# Designing a nanobody against a Mesorhizobium protein

The target is a bacterial transcriptional activator domain-containing protein from Mesorhizobium.

Target sequence: MDLAQRHDGLAGSLRGAESKLDMTKWPAPVVRMLLGDLTPEATLVAADDPDPAKKTGQACEVNFFTAELNRLQKHDDEALRLYRVALRDCPRTFVEYRAAGAALRALGVSP

Starting nanobody, numbered sequentially along the chain: QVKLQQSGGGLVQPGGSLRLSCAASESIRGFLNLGWYRQAPGNQRELVATIIGGRRIKYADSVKGRFTISRDNAKNTVYLQMNNLEPGDTAVYYCNLARYGSGGYYEQYWGQGTQVTVSS

This is the structural model for those sequences.
């Protein structure tokens, strides 16, 4: 399953997502990171939030998609580390939680 | 609070050159946008040049080929090199840095402004 297509703002075309989203707030930082315009470090800073539930969900998204970027760049050790962070910290109801587990299995390790 | 200190500017004859500098009080590597804007009396502030994500550069059509934006991450400074200046370039120039802060909200920081005057 292509996780980018399961998140409407990221489906198919990230440039199209920019025109359809309010780019002054979440999830714009993740979109910018996936476009290469924002570092993962800066994106994680943006994930901080006074609402603990939003902070947790936002950090989950950043960690998972940063793992995906590392995997595409063949940085498997760092991708593995970040998938484990996502599996540890993501809410169990998030697609990213299940996807992190699947990604670890695809890399030849158990969740 | 990020503080931006501008320097450069002044009076120059047409065809001349100036270099504007904008020094930030903290690292500029975390910013999404590093840019320069200008405002002439009676006009709206307009974009002159911007670096997006540390690598994508856009210029206003009126300055392409004459102005160059650059940065020095070690000095936390953004530059605007302005060559072949024309009277129409006369304006107050402002540097602008922008990023996503806590909660994912877009935050902008502005320099104090620097006058550039191109006169015969």
């Amino acid at each position: 399953m292509d996780l980018a297509q399961r998140h409407d703002g990221l489906a198919g075309s990230l440039r199209g997502a920019e025109s359809k989203l309010d780019m002054t707030k979440w999830p714009a930082p993740v979109v910018r990171m996936l476009l290469g315009d924002l570092t993962p470090e800066a994106t994680l800073v943006a994930a901080d939030d006074p609402d603990p539930a939003k902070k947790t969900g936002q950090a989950c998204e950043v960690n998972f998609f940063t793992a995906e970027l590392n995997r595409l760049q063949k940085h498997d050790d760092e991708a593995l580390r970040l998938y484990r962070v996502a599996l540890r910290d993501c809410p169990r109801t998030f697609v990213e939680y299940r996807a992190a587990g699947a990604a670890l299995r695809a890399l030849g390790v158990s969740p | 609070q990020v503080k931006l200190q501008q320097s450069g500017g002044g009076l120059v004859q047409p065809g001349g050159s100036l270099r504007l500098s904008c020094a930030a009080s903290e690292s500029i590597r975390g910013f999404l946008n590093l840019g320069w804007y200008r405002q002439a009396p009676g006009n709206q502030r307009e974009l002159v040049a911007t670096i997006i994500g540390g690598r994508r550069i856009k210029y206003a059509d009126s300055v392409k080929g004459r102005f160059t934006i650059s940065r020095d991450n070690a000095k936390n400074t953004v530059y605007l090199q302005m060559n072949n200046l024309e009277p129409g370039d006369t304006a107050v120039y402002y540097c602008n840095l922008a990023r996503y802060g806590s909660g994912g909200y877009y935050e902008q920081y502005w320099g104090q402004g620097t006058q550039v005057t191109v006169s015969s």

All structures and binding changes described here are computer predictions, not measurements.

## Step 1: G30N

What happens when G30, in the nanobody's CDR1, becomes asparagine? The swap is predicted to be about neutral. Glycine only grazes the target's L38 and A42, whereas asparagine rests against A42. Elsewhere, the nanobody's R56 is no longer close to the like-charged target R32. Neither change brings a clear predicted gain, so the starting design stays in place.

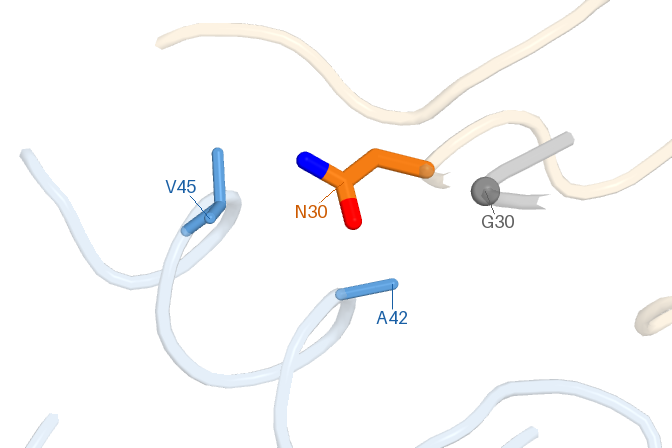
G30N beside target A42 and V45, with the old side chain in gray, the new one in orange and the target's residues in blue. The close-ups each come from a single predicted structure, whose polar contacts are dashed; a bond that most other predictions lack is treated as absent in the text.

## Step 2: S102R

How does arginine compare with serine at position 102 of CDR3? S102R is predicted to improve binding. Serine makes a hydrogen bond to the backbone of target D48. The longer arginine lies along target D48, D49 and P50 and forms a salt bridge with D48, while the nanobody's G103 gains a backbone hydrogen bond to target A46. A positive charge plausibly suits this loop, with its two adjacent aspartates. This variant becomes the best design so far.

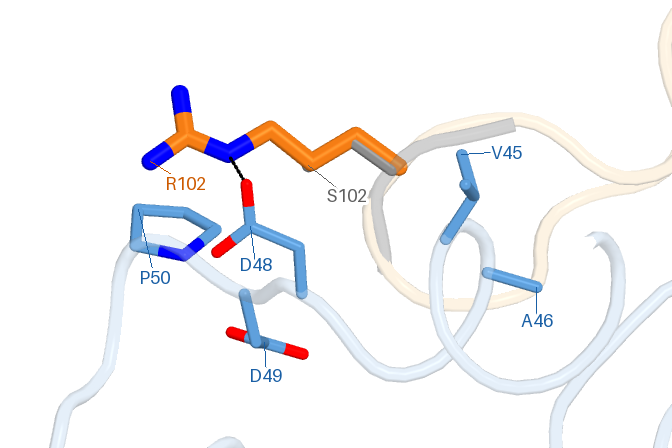
S102R with target V45, A46, D48, D49 and P50.

## Step 3: I52S

What does serine do in place of I52 in CDR2? The swap is computed to be favorable. Isoleucine sits against target D37, and serine keeps that contact while adding a hydrogen bond to it. The nanobody's G53 also gains a backbone hydrogen bond to D37, although its R102 loses touch with target D49. A smaller, polar side chain probably lets the loop settle more closely around the aspartate. I52S is carried forward alongside S102R.

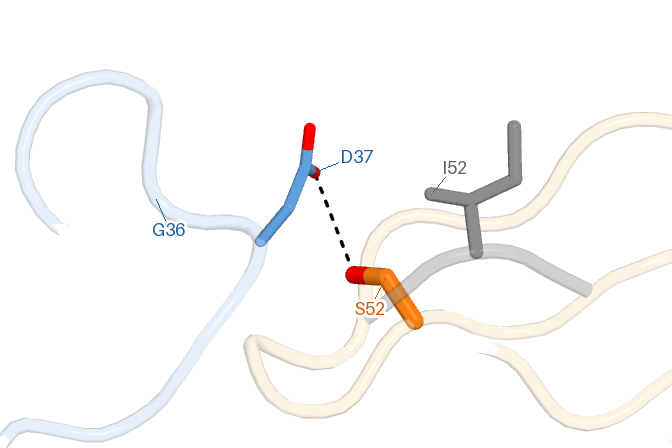
I52S near target G36 and D37.

## Step 4: L32G

What follows when L32 in the nanobody's CDR1 becomes glycine? The change is predicted to destabilize the complex severely. Leucine nestles against the target's R32, D37 and L38, but glycine only brushes the last two. In CDR3, R102 regains target D49, while G103 loses its hydrogen bond to target A46. Removing the side chain likely leaves a gap that the backbone cannot fill, and leucine is kept.

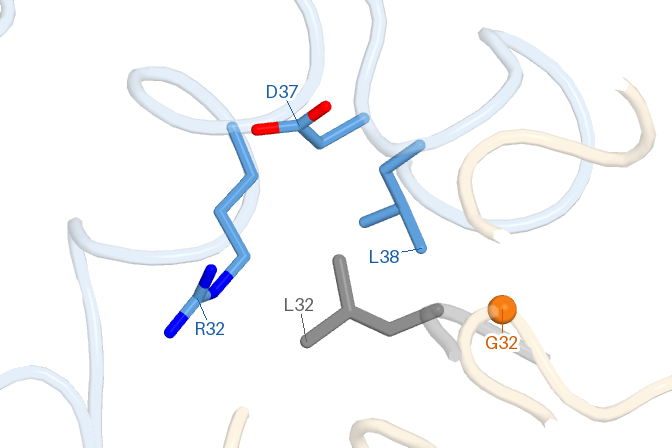
L32G among target R32, D37 and L38.

## Step 5: Y100S

How does the design respond to serine in place of Y100 in CDR3? The predicted effect is strongly negative. Tyrosine lies against target A28, P29 and R32, and forms hydrogen bonds to R32 and the backbone of target M23. With serine, the complex cannot be modelled reliably, so its new contacts are unknown. Serine keeps a hydroxyl group but presumably lacks the reach and surface of the ring. Tyrosine stays.

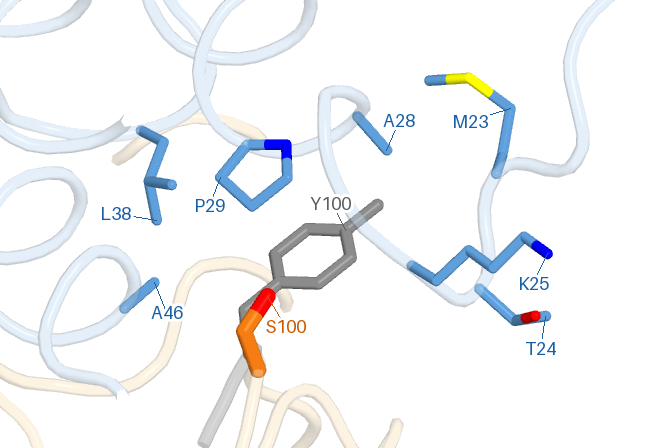
Y100S, with the variant laid onto the earlier design's pose, near target M23, T24, A28 and P29.

## Step 6: Y100W

And what about tryptophan at position 100? Y100W is predicted to impair binding greatly, and again no dependable binding arrangement emerges. Tryptophan is aromatic, but it is bulkier than tyrosine and has no hydroxyl. Taken with the serine result, this suggests that the site by target M23, P29 and R32 needs a particular shape and placement of polar atoms. The swap is dropped.

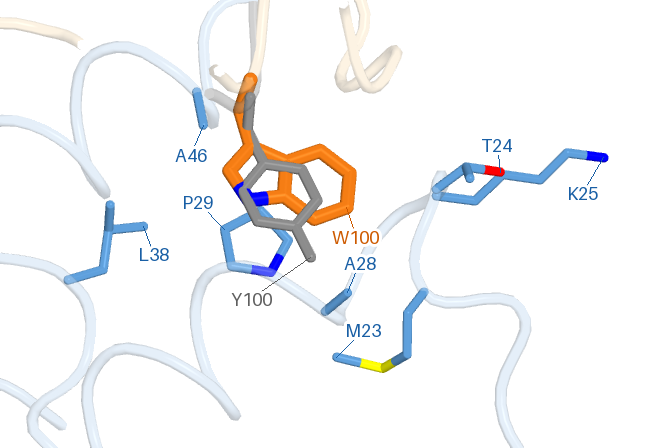
Y100W with target M23, T24, A28, P29 and L38.

## Step 7: G30N

What does G30N do in a nanobody that now carries S102R and I52S? Here it is predicted to be beneficial. As before, glycine's faint contact with target L38 and A42 gives way to asparagine resting on A42. The nanobody's S52 loses its hydrogen bond to target D37. The contacts do not explain why the outcome differs from step 1, though the other swaps may matter. The best design so far now includes G30N.

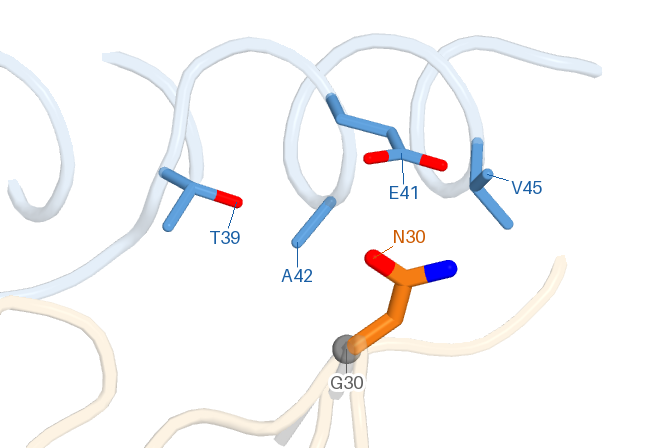
G30N beside target T39, E41, A42 and V45.

## Step 8: G54F

What is the effect of phenylalanine in place of G54 in CDR2? The swap is computed to be highly unfavorable. In the best design so far, the nanobody's G53 and G54 each make a backbone hydrogen bond to target D37. Phenylalanine leans on target T39, but both bonds disappear. The new contact seems a poor trade for the close fit of the backbone, and glycine remains.

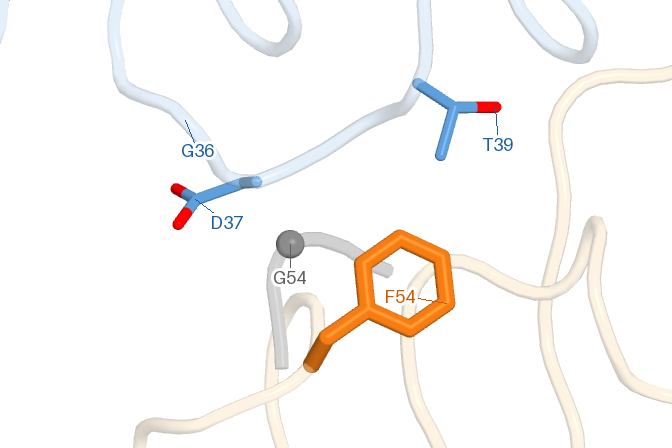
G54F near target G36, D37 and T39.

## Step 9: R102Y

How does tyrosine fare in place of the nanobody's R102? R102Y is predicted to impair binding. Like arginine in the best design so far, tyrosine covers target D48, D49 and P50, but it cannot form the salt bridge to D48. The bond between the nanobody's G103 and target A46 is also lost. Since the same target residues are covered, charge and backbone pairing probably account for the difference. Arginine is retained.

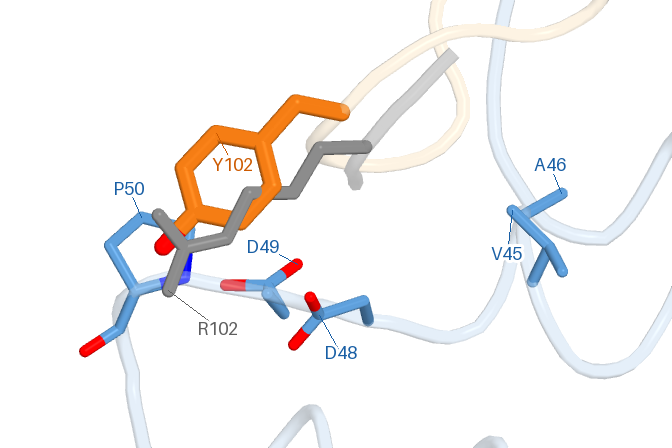
R102Y with target V45, A46, D48, D49 and P50.

## Step 10: R102W

What happens with tryptophan at position 102? The predicted effect is negative and large. Tryptophan touches target D49 and P50, but gives up both the packing and the salt bridge that arginine has with D48. The nanobody's G103 again loses its bond to target A46. Serine, tyrosine and tryptophan all lack the positive charge, which may be why each is predicted to do less well here. R102 stays.

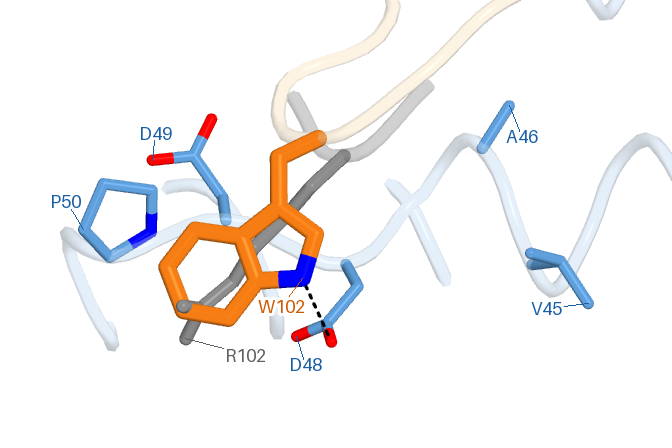
R102W with target V45, A46, D48, D49 and P50.

## Step 11: S52I

What if the nanobody's position 52 returns to isoleucine? The reversal is predicted to be strongly deleterious. Both side chains touch target D37, but with isoleucine the nanobody loses two nearby hydrogen bonds, from G53 to D37 and from R56 to the backbone of target L35. Serine's own hydrogen bond was already absent after step 7, so its advantage likely lies in leaving room for its neighbors to make theirs. Serine is kept.

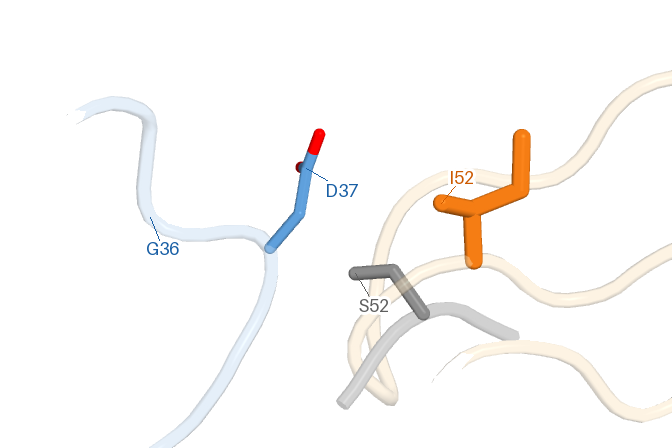
S52I near target G36 and D37.

## Step 12: Y100D

How does aspartate behave in place of the nanobody's Y100? Y100D is predicted to destabilize the complex sharply, and the nanobody cannot be placed with confidence. An acidic group could in principle pair with target R32, but aspartate is short and offers little surface for target A28 and P29. As with serine and tryptophan, the likely problem is that it cannot match tyrosine's combination of fit and hydrogen bonding. The design is left unchanged.

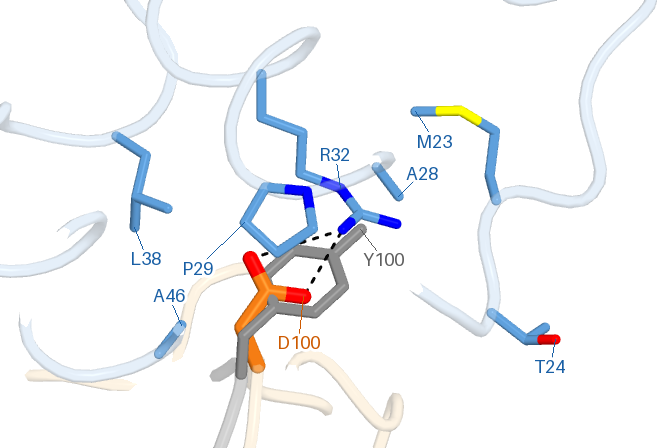
Y100D with target M23, A28, P29 and R32.

## Step 13: G103Y

What comes of replacing G103 in CDR3 with tyrosine? The swap is computed to be unfavorable. Glycine makes backbone hydrogen bonds to target A46 and D48. Tyrosine keeps a bond to D48 and lies against target D49 and P50, but the bond to A46 goes.

The changes spread through the nanobody. G104 also loses its bond to target A46, and R102 loses its salt bridge. Y100 trades contact with target A28 for T24 and L38, and R56 gains packing against target D37. The added contacts apparently do not make up for the lost polar ones, so G103 is retained.

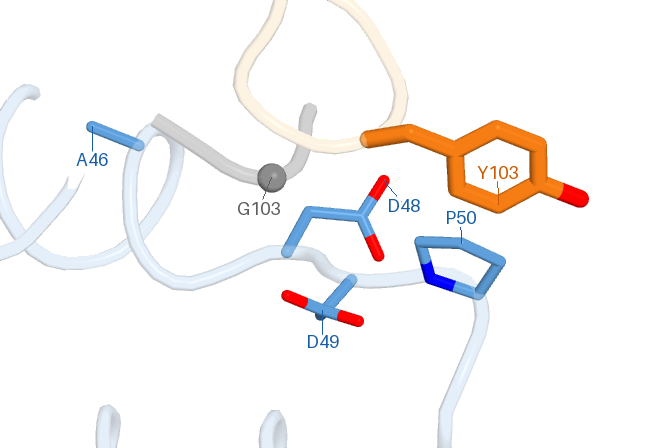
G103Y with target A46, D48, D49 and P50.

## Step 14: G54E

What does glutamate do in place of the nanobody's G54? G54E is predicted to impair binding severely. Glycine's backbone hydrogen bond to target D37 is lost, and glutamate finds no lasting contact with the target. Repulsion from D37 could contribute, but uncharged phenylalanine also fares poorly, so charge is unlikely to be the whole reason. The swap is set aside.

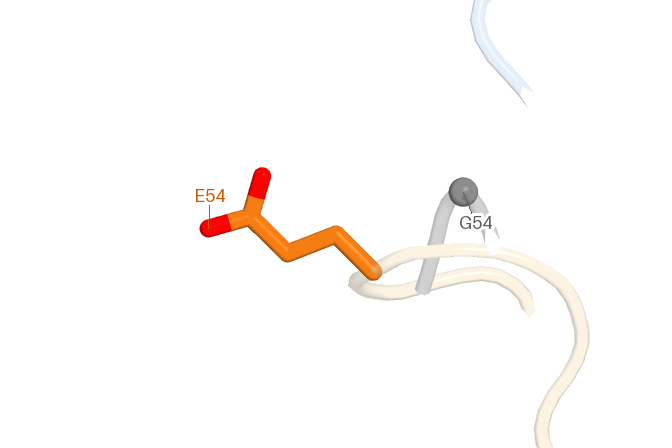
G54E, with the old binder laid onto the new pose and no target residue close enough to be drawn.

## Step 15: G54N

How does asparagine, which often occupies turns, compare with glycine at position 54? It is predicted to be highly deleterious. The backbone bond to target D37 is replaced by only a glancing contact with target T39, and the nanobody's R56 loses its hydrogen bond to target L35. Even a modest, neutral side chain appears to disturb the fit of CDR2. Glycine stays.

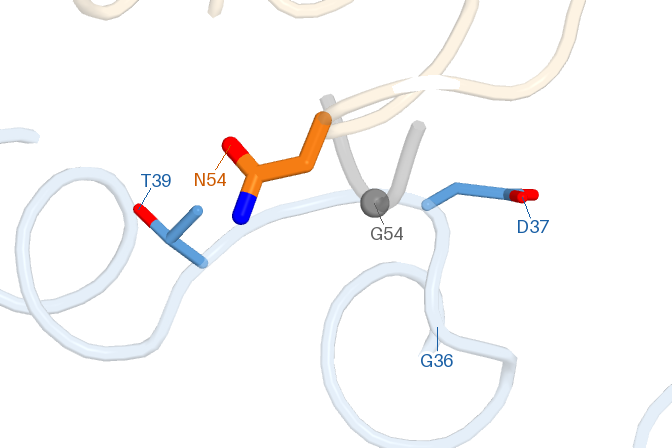
G54N near target G36, D37 and T39.

## Step 16: G54L

What is the result of leucine at the nanobody's position 54? G54L is computed to be very unfavorable and is not kept. Leucine settles against target G36 and T39, but the backbone bond to target D37 is missing once more. Aromatic, acidic, polar and aliphatic replacements all lose this bond. That suggests the loop needs the small size or backbone freedom of glycine.

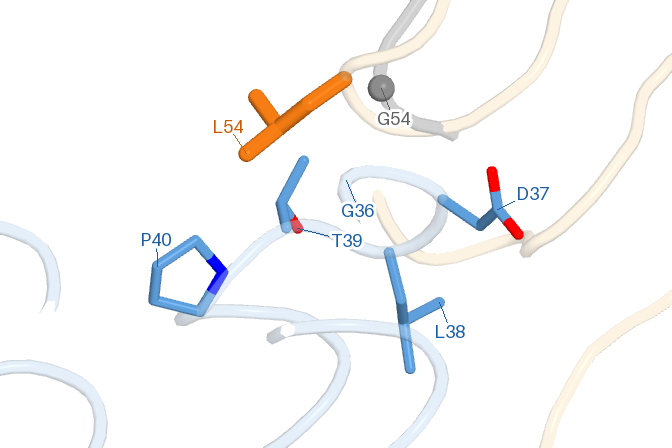
G54L with target G36, D37, L38, T39 and P40.

## The resulting design

The best design overall carries G30N, I52S and S102R. It is predicted to bind far better than the starting nanobody, and its interface is modelled with confidence.

Final sequence: QVKLQQSGGGLVQPGGSLRLSCAASESIRNFLNLGWYRQAPGNQRELVATISGGRRIKYADSVKGRFTISRDNAKNTVYLQMNNLEPGDTAVYYCNLARYGRGGYYEQYWGQGTQVTVSS

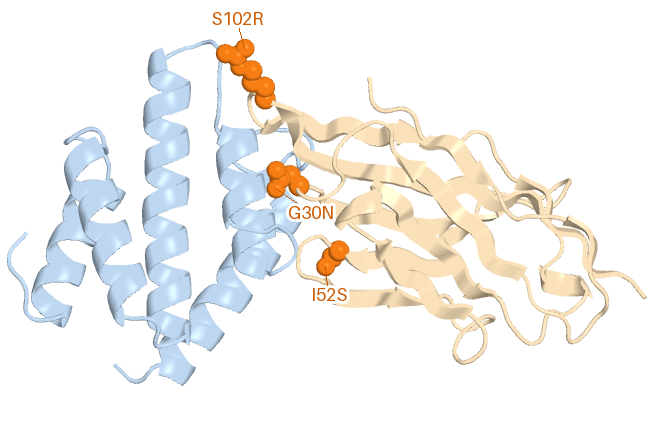
The whole final complex, with the target in pale blue, the nanobody in pale orange and the side chains that differ from the start as orange spheres.

## What this target wants from a binder

Around target D37, the predictions favor a compact CDR2 that binds through its backbone. The nanobody's G53 and G54 supply hydrogen bonds, and a small serine at 52 appears to make room for them. Its R56, never swapped, adds a salt bridge to D37 and a bond to target L35.

Around target R32, they favor a well-fitted surface from two nanobody residues. Leucine at 32 covers target R32, D37 and L38. Tyrosine at 100 combines packing on target A28, P29 and R32 with hydrogen bonds to M23 and R32. Asparagine at 30, against target A42, is predicted to help only in the design that already carries the other two swaps.

Along target A46 to P50, they favor a positively charged arginine at nanobody position 102, followed by glycines at 103 and 104 whose backbones pair with the target's. The nanobody's Y105 and Y106 extend the interface to target K25 and T24, though neither was varied.

The predictions argue against replacing Y100 or G54, shrinking L32 to glycine, restoring isoleucine at 52, or placing aromatic rings at 102 or 103. On this target, they disfavor new side-chain packing that comes at the cost of backbone hydrogen bonds to D37 or A46.